# Reading a nanobody interface with a staphylococcal DUF402 protein

The target is a DUF402 domain-containing protein from Staphylococcus, possibly a single domain of it.

Target sequence: SRVIQVIVYFHSEYWFNVICMFREDGIYYYCNLSSPFVCDEEALKYIDYDLDIKVYPNGKYHLLDEDEYEQHMNQMNYPHDIDIILRRNVDILQQWIEQKKGPFAPDFIKVWKERYKKIRQY

Starting nanobody: QVQLVESGGGLVQPGGSLRLSCAASRSDFASRRYGWYRQAPGKERESVASHGSTGVITYADSVKGRFTISRDNAKNTVYLQMNSLKPEDTAVYYCTTRRLFSSDKSWGQGTQVTVSS

Predicted starting complex, target first:
Amino acid sequence: SRVIQVIVYFHSEYWFNVICMFREDGIYYYCNLSSPFVCDEEALKYIDYDLDIKVYPNGKYHLLDEDEYEQHMNQMNYPHDIDIILRRNVDILQQWIEQKKGPFAPDFIKVWKERYKKIRQY
Amino acid sequence: QVQLVESGGGLVQPGGSLRLSCAASRSDFASRRYGWYRQAPGKERESVASHGSTGVITYADSVKGRFTISRDNAKNTVYLQMNSLKPEDTAVYYCTTRRLFSSDKSWGQGTQVTVSS
Repeated sequence: SRVIQVIVYFHSEYWFNVICMFREDGIYYYCNLSSPFVCDEEALKYIDYDLDIKVYPNGKYHLLDEDEYEQHMNQMNYPHDIDIILRRNVDILQQWIEQKKGPFAPDFIKVWKERYKKIRQY
Repeated sequence: QVQLVESGGGLVQPGGSLRLSCAASRSDFASRRYGWYRQAPGKERESVASHGSTGVITYADSVKGRFTISRDNAKNTVYLQMNSLKPEDTAVYYCTTRRLFSSDKSWGQGTQVTVSS
């Protein structure tokens, strides 16, 4: 494979997770719409809503169009409250991508490596 | 095709304020995401502020607390209130729009903002 490194980003408040794939031709992001995680026992638990956004090294990204989204929601029979939350989180995710926030920030790895060192040094 | 017309740019001294306007020409205004990008000489365009279709607003860290994006659905107009302006805010500011679930953007012609003494 041409994958060099993988970092997985989970957030306790947002309804998505982000897989950062470092490949020879740049960084790809695979973003999954999911419930916020819950950590118990030995596992991170969350509900995957099977909606993904792929972000390319040039910053372009695609999700399904709105008709495809509605078809997916109907096929999966998700409650209306879930539809509201997922739409809001797609909006948030797209804004993060475009503004280079969170896992999309240019120095994301550097910041997290520094945080990791501080925790371990304690 | 959506047409976007920016206005309100100009020359202002450091610490001053400007309000940019972006008039949109389509009836689906309320269902679209709007944003402001800027491009300084010799630099790539960067996102400044975004007003999502669900009401989510975000700002670039460099303008947070100083800039405010808003929209008026009745007037099909998006605004960018820029306060405490700095020389590094000098750029051509572009209004953009797209539908939720798409990265394909329509762009305005841009309006020049110059912050200089």

The site spans a helical face from target Arg87 to Gln99, neighbouring strand residues including Tyr61 and Leu63, and nearby Tyr69 and Lys101. Numbering is sequential along each chain, without an antibody scheme.

Every structure here is modelled, and every verdict on binding is computed rather than measured. Each variant is built on and compared with the template, the best design so far. All substitutions are in the binder.

## 1. What does Phe101Lys do in CDR3?

Prediction: affinity decreases. Binder Phe101 rests against target Leu63 through Glu66, Tyr69 and Val90, whereas the lysine variant has no reliable pose. A charge probably suits this partly hydrophobic patch poorly.

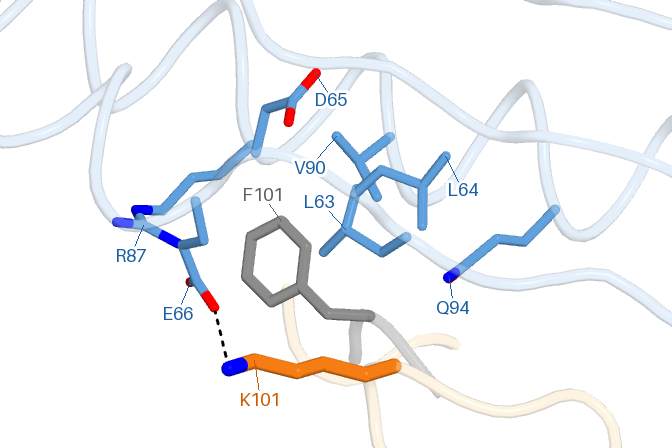
Phe101Lys near target Leu63, Glu66 and Val90, with the old side chain gray, the new one orange and target residues blue. Here and below, any dashes link polar atoms that lie close in one sampled model; the text counts only contacts that most of the models share.

## 2. Is there room for Gly52Asp in CDR2?

Prediction: the substitution is deleterious. Binder Gly52 only grazes target Asp91 and Gln95. With aspartate the placement is uncertain; crowding or repulsion from Asp91 could be responsible.

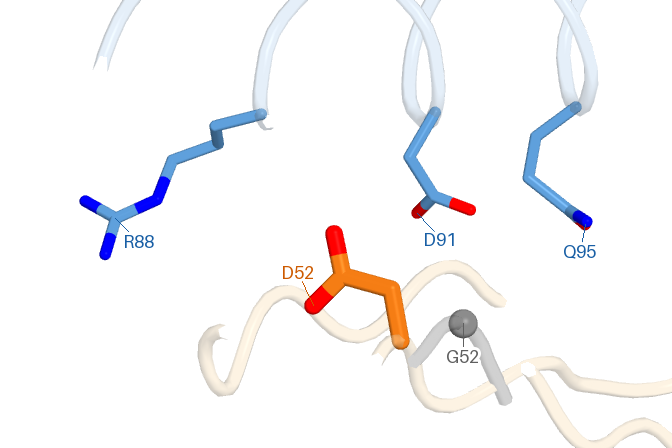
Gly52Asp beside target Arg88, Asp91 and Gln95.

## 3. What follows from Tyr59Phe in CDR2?

Prediction: affinity rises, and this variant becomes the template. Binder residue 59 keeps its backbone hydrogen bond to target Lys101 but loses the one to Gln99, while binder Ser103 stops packing against target Tyr61. These losses do not explain the gain.

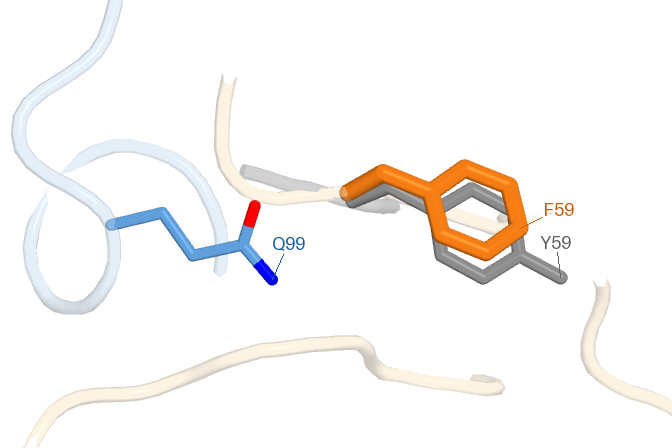
Tyr59Phe beside target Gln99.

## 4. How does Ser53Asn/Val56Asp/Thr58Gly/Phe101His fare?

Prediction: binding is greatly diminished, with no dependable pose. In the template, binder Val56 packs against target Arg88, Asp91 and Ile92, and binder Thr58 hydrogen-bonds to target Gln95 and Gln99. An acid beside Asp91, a deleted hydroxyl and a more polar ring at 101 may all contribute.

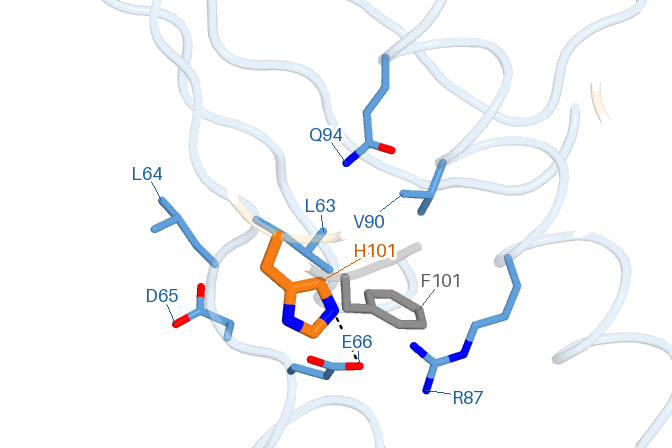
Phe101His near target Leu63, Glu66 and Val90.

## 5. What about Gly52Ser/Ile57Met/Leu100Phe/Phe101Val?

Prediction: this is a far poorer binder, and its placement is unresolved. Binder Leu100 and Phe101 previously shared target Arg87 and Val90. Enlarging one while shrinking the other may spoil their fit, though the CDR2 substitutions could also matter.

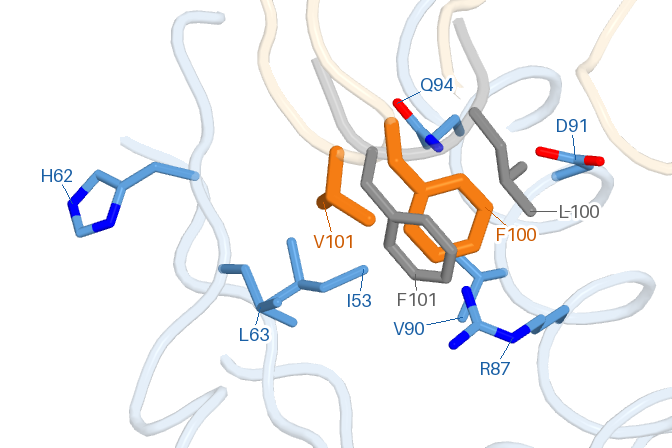
Leu100Phe and Phe101Val near target Leu63, Val90 and Asp91.

## 6. Where does Thr58Ser/Phe59Tyr/Leu100Val/Phe101Leu lead?

Prediction: affinity increases greatly, giving a new template. Binder Leu101 retains target Leu63, Tyr69 and Val90, reaches Ile53, and packs against Gln94 while hydrogen-bonding to it through the backbone. Binder Val100 rests on target Tyr69, where its predecessor met Arg87, Val90 and Asp91.

Binder Ser58 and Tyr59 give up hydrogen bonds, but binder residues 54 to 56 gain backbone bonds to target Arg88 or Asp91. Smaller aliphatic side chains may seat CDR3 better, although no substitution is isolated.

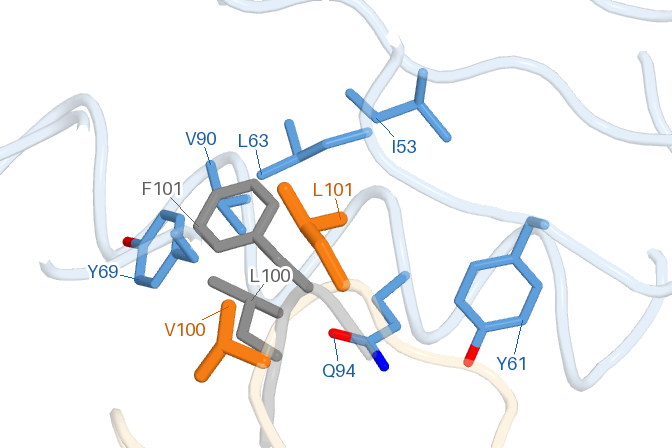
Leu100Val and Phe101Leu near target Ile53, Leu63 and Tyr69, with the old binder overlaid on the new pose.

## 7. What comes of Arg33Lys/Gly52His/Thr54Ile/Val100Ile?

Prediction: affinity falls steeply, and no convincing complex emerges. Binder Arg33, in CDR1, formed salt bridges with target Asp91 and Glu98, and binder Thr54 hydrogen-bonded to Asp91. Isoleucine lacks that hydroxyl, and histidine may crowd position 52.

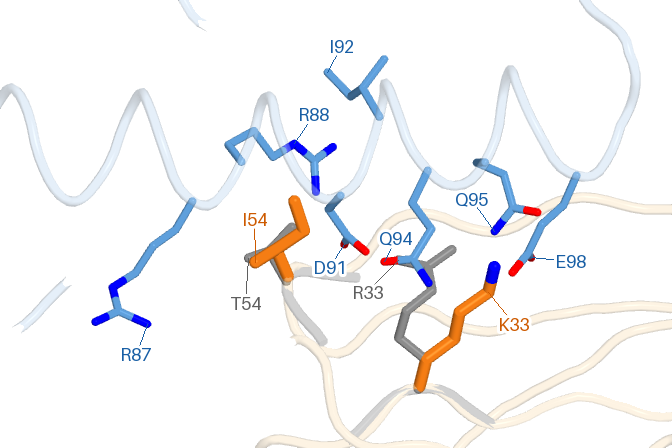
Arg33Lys and Thr54Ile near target Asp91 and Glu98, with the variant overlaid on the earlier pose.

## 8. How does Arg33Gln/Gly55Tyr/Leu101Val/Ser103Glu compare?

Prediction: the set is strongly deleterious, leaving the pose undetermined. Valine may fall short of target Ile53, which binder Leu101 reaches. Tyrosine could also distort the loop where binder Gly55 makes a backbone bond to target Asp91.

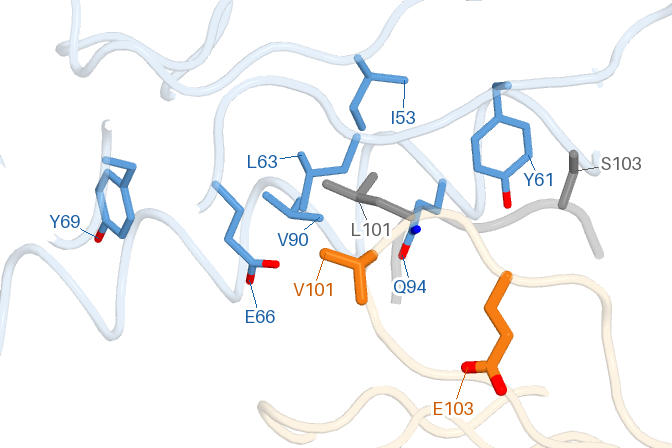
Leu101Val and Ser103Glu near target Ile53, Tyr61 and Leu63.

## 9. What happens with Ser50Leu/Thr54Trp/Ser102Phe/Ser103Asn?

Prediction: affinity drops sharply. Binder Trp54 keeps threonine's packing and backbone bonds but loses the side-chain bond to target Asp91. Binder Leu50 trades a hydrogen bond with target Gln95 for packing, Phe102 meets target Glu66, and Asn103 no longer packs against target Lys60 and Tyr61. Added bulk apparently fails to repay these losses.

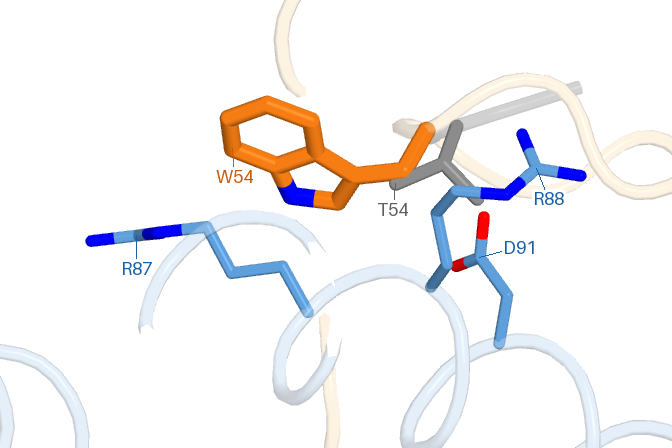
Thr54Trp beside target Arg87, Arg88 and Asp91.

## 10. What is the effect of Gly52Ser/Thr54Ser/Ser58Tyr/Ser103Arg?

Prediction: binding is heavily diminished, and the model cannot settle on a pose. Serine preserves the hydroxyl at binder position 54 but removes a methyl group from a residue packed against target Arg87, Arg88 and Asp91. The three enlarged residues are equally plausible causes.

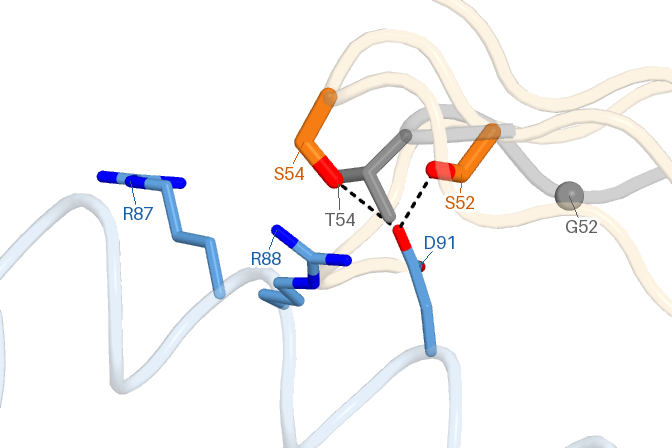
Gly52Ser and Thr54Ser near target Arg87, Arg88 and Asp91.

## 11. And Thr54Gln/Ser58Thr/Arg99Lys/Ser103Ala?

Prediction: this is a much poorer binder, without a trustworthy pose. Alanine cannot make binder Ser103's side-chain hydrogen bond to the backbone of target Tyr61. Glutamine may be too long to reproduce binder Thr54's bond to target Asp91.

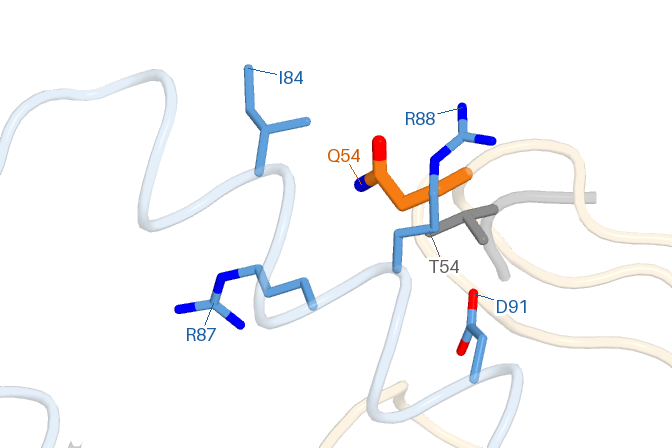
Thr54Gln near target Arg87, Arg88 and Asp91.

## 12. What does Arg33Met/Ser53Asp/Thr54Leu bring?

Prediction: affinity decreases greatly. Binder Met33 forms neither of arginine's salt bridges, Asp53 puts a like charge beside target Asp91, and Leu54 keeps only packing against target Arg87 and Arg88. Binder residues 55 and 56 also release Asp91. New bonds to target Gln99 and Lys101 seem insufficient compensation.

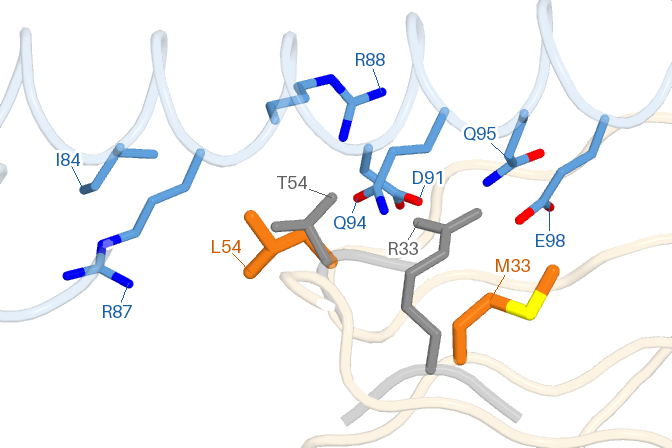
Arg33Met and Thr54Leu near target Arg88, Asp91 and Glu98.

## 13. How much does Ser102Asn matter in CDR3?

Prediction: it is strongly deleterious. Binder Ser102 only brushes target Tyr61 and Gln94, whereas asparagine packs against target His62. Hydrogen bonds appear elsewhere, but binder Gly55 loses its bond to target Asp91. The contacts do not readily explain so large a decline.

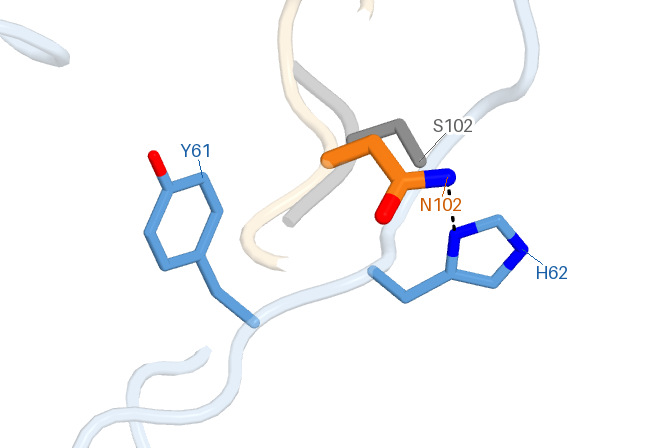
Ser102Asn beside target Tyr61 and His62.

## 14. What does Ile57Thr change in CDR2?

Prediction: affinity falls. Binder Ile57 has no persistent target contact, and threonine merely grazes target Gln95. Yet the salt bridge from binder Arg33 to target Glu98 disappears, as do CDR2 backbone bonds to target Arg88 and Asp91, suggesting an indirect effect on loop position.

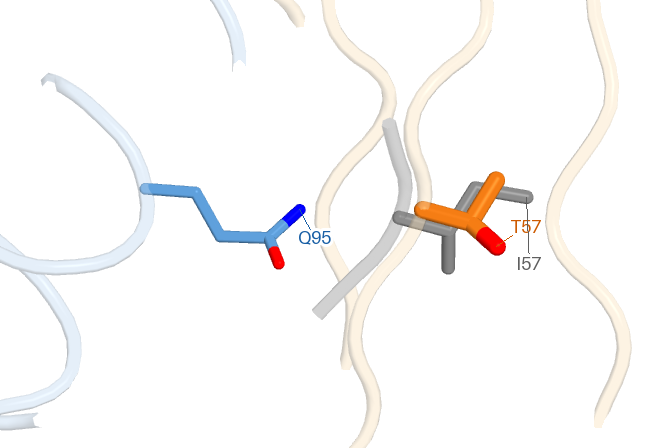
Ile57Thr near target Gln95.

## 15. What results from Arg33Leu/Ser58Thr/Arg98Gln?

Prediction: the combination boosts binding and becomes the template. Binder Leu33 gives up two salt bridges and packs against target Gln94 and Gln95. Binder Thr58 hydrogen-bonds to Gln95, which serine only packed against. Binder Gln98 replaces a salt bridge with hydrogen bonds to target Tyr61 and Glu98, and binder Lys105 now pairs with that glutamate.

Three CDR2 backbone bonds are lost. A closer fit to the target's glutamines may outweigh them, but the credit cannot be divided.

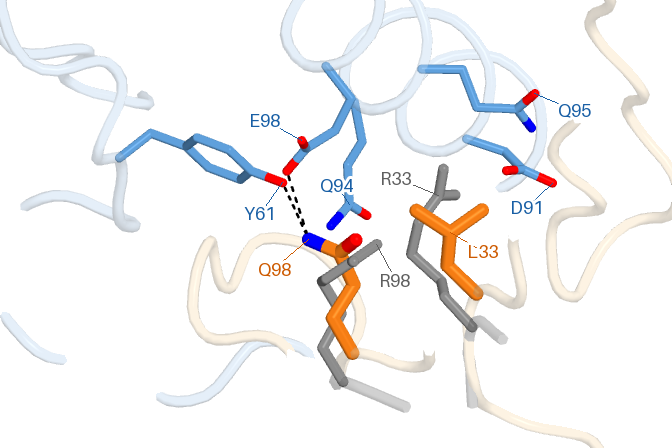
Arg33Leu and Arg98Gln near target Tyr61, Gln94, Gln95 and Glu98.

## 16. How does Ile57Thr/Gln98Ser/Val100Leu perform?

Prediction: affinity decreases. Binder Ser98 hydrogen-bonds to target Gln94 but loses Tyr61 and Glu98, perhaps because it is too short. Binder Leu100 still rests on target Tyr69. Ile57Thr, unfavourable alone in variant 14, may contribute.

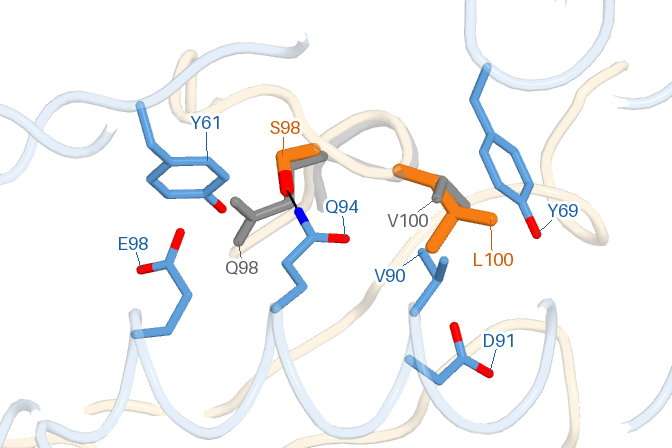
Gln98Ser and Val100Leu near target Tyr61, Tyr69, Gln94 and Glu98.

## 17. What about Ile57Thr/Gln98Ser/Val100Leu/Lys105Leu?

Prediction: this is a poorer binder than the template. Binder Leu100 extends its packing to target Val90 and Asp91, but Ser98 makes no hydrogen bond to the target and Leu105 cannot form lysine's salt bridge. Target Glu98 thus loses both polar partners, a likely cost.

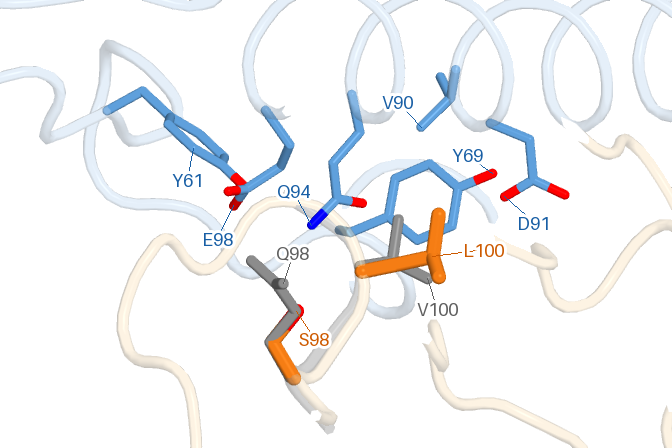
Gln98Ser and Val100Leu near target Tyr69, Val90, Asp91 and Glu98.

## The resulting design

Variant 15 is the best overall, with a confidently modelled interface and far higher predicted affinity than the start. Its net substitutions are Arg33Leu/Arg98Gln/Leu100Val/Phe101Leu.

Final sequence: QVQLVESGGGLVQPGGSLRLSCAASRSDFASRLYGWYRQAPGKERESVASHGSTGVITYADSVKGRFTISRDNAKNTVYLQMNSLKPEDTAVYYCTTQRVLSSDKSWGQGTQVTVSS

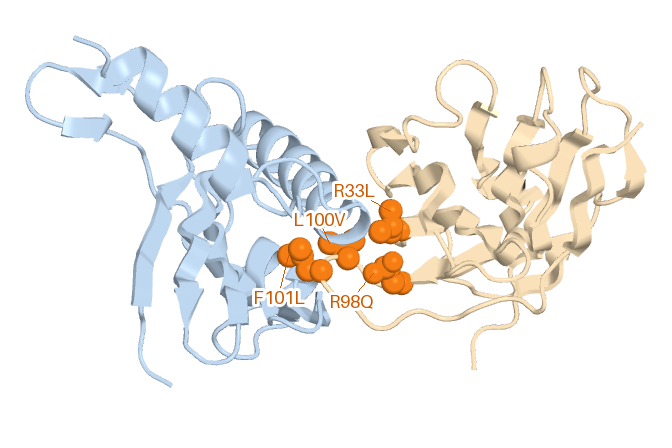
The final complex, with the target pale blue, the binder pale orange and side chains that differ from the start as orange spheres.

## What does this target want?

The predictions favor aliphatic CDR3 residues at the hydrophobic patch: binder Leu101 against target Ile53, Leu63, Tyr69 and Val90, with binder Val100 on Tyr69. Along the helix, they favor nonpolar Leu33 and Val56 in the binder, with small hydroxyl side chains from Thr54 to target Asp91 and from Ser50 and Thr58 to target Gln95. Target Glu98 is paired with binder Gln98 and Lys105, while small serines at binder positions 102 and 103 hydrogen-bond to target Tyr61.

Single substitutions argue against binder Lys101, Asp52, Thr57 and Asn102. Less certainly, because the evidence comes from combinations, the predictions disfavor replacing binder Thr54, adding bulk at binder positions 52 or 55, and placing other acids near target Asp91.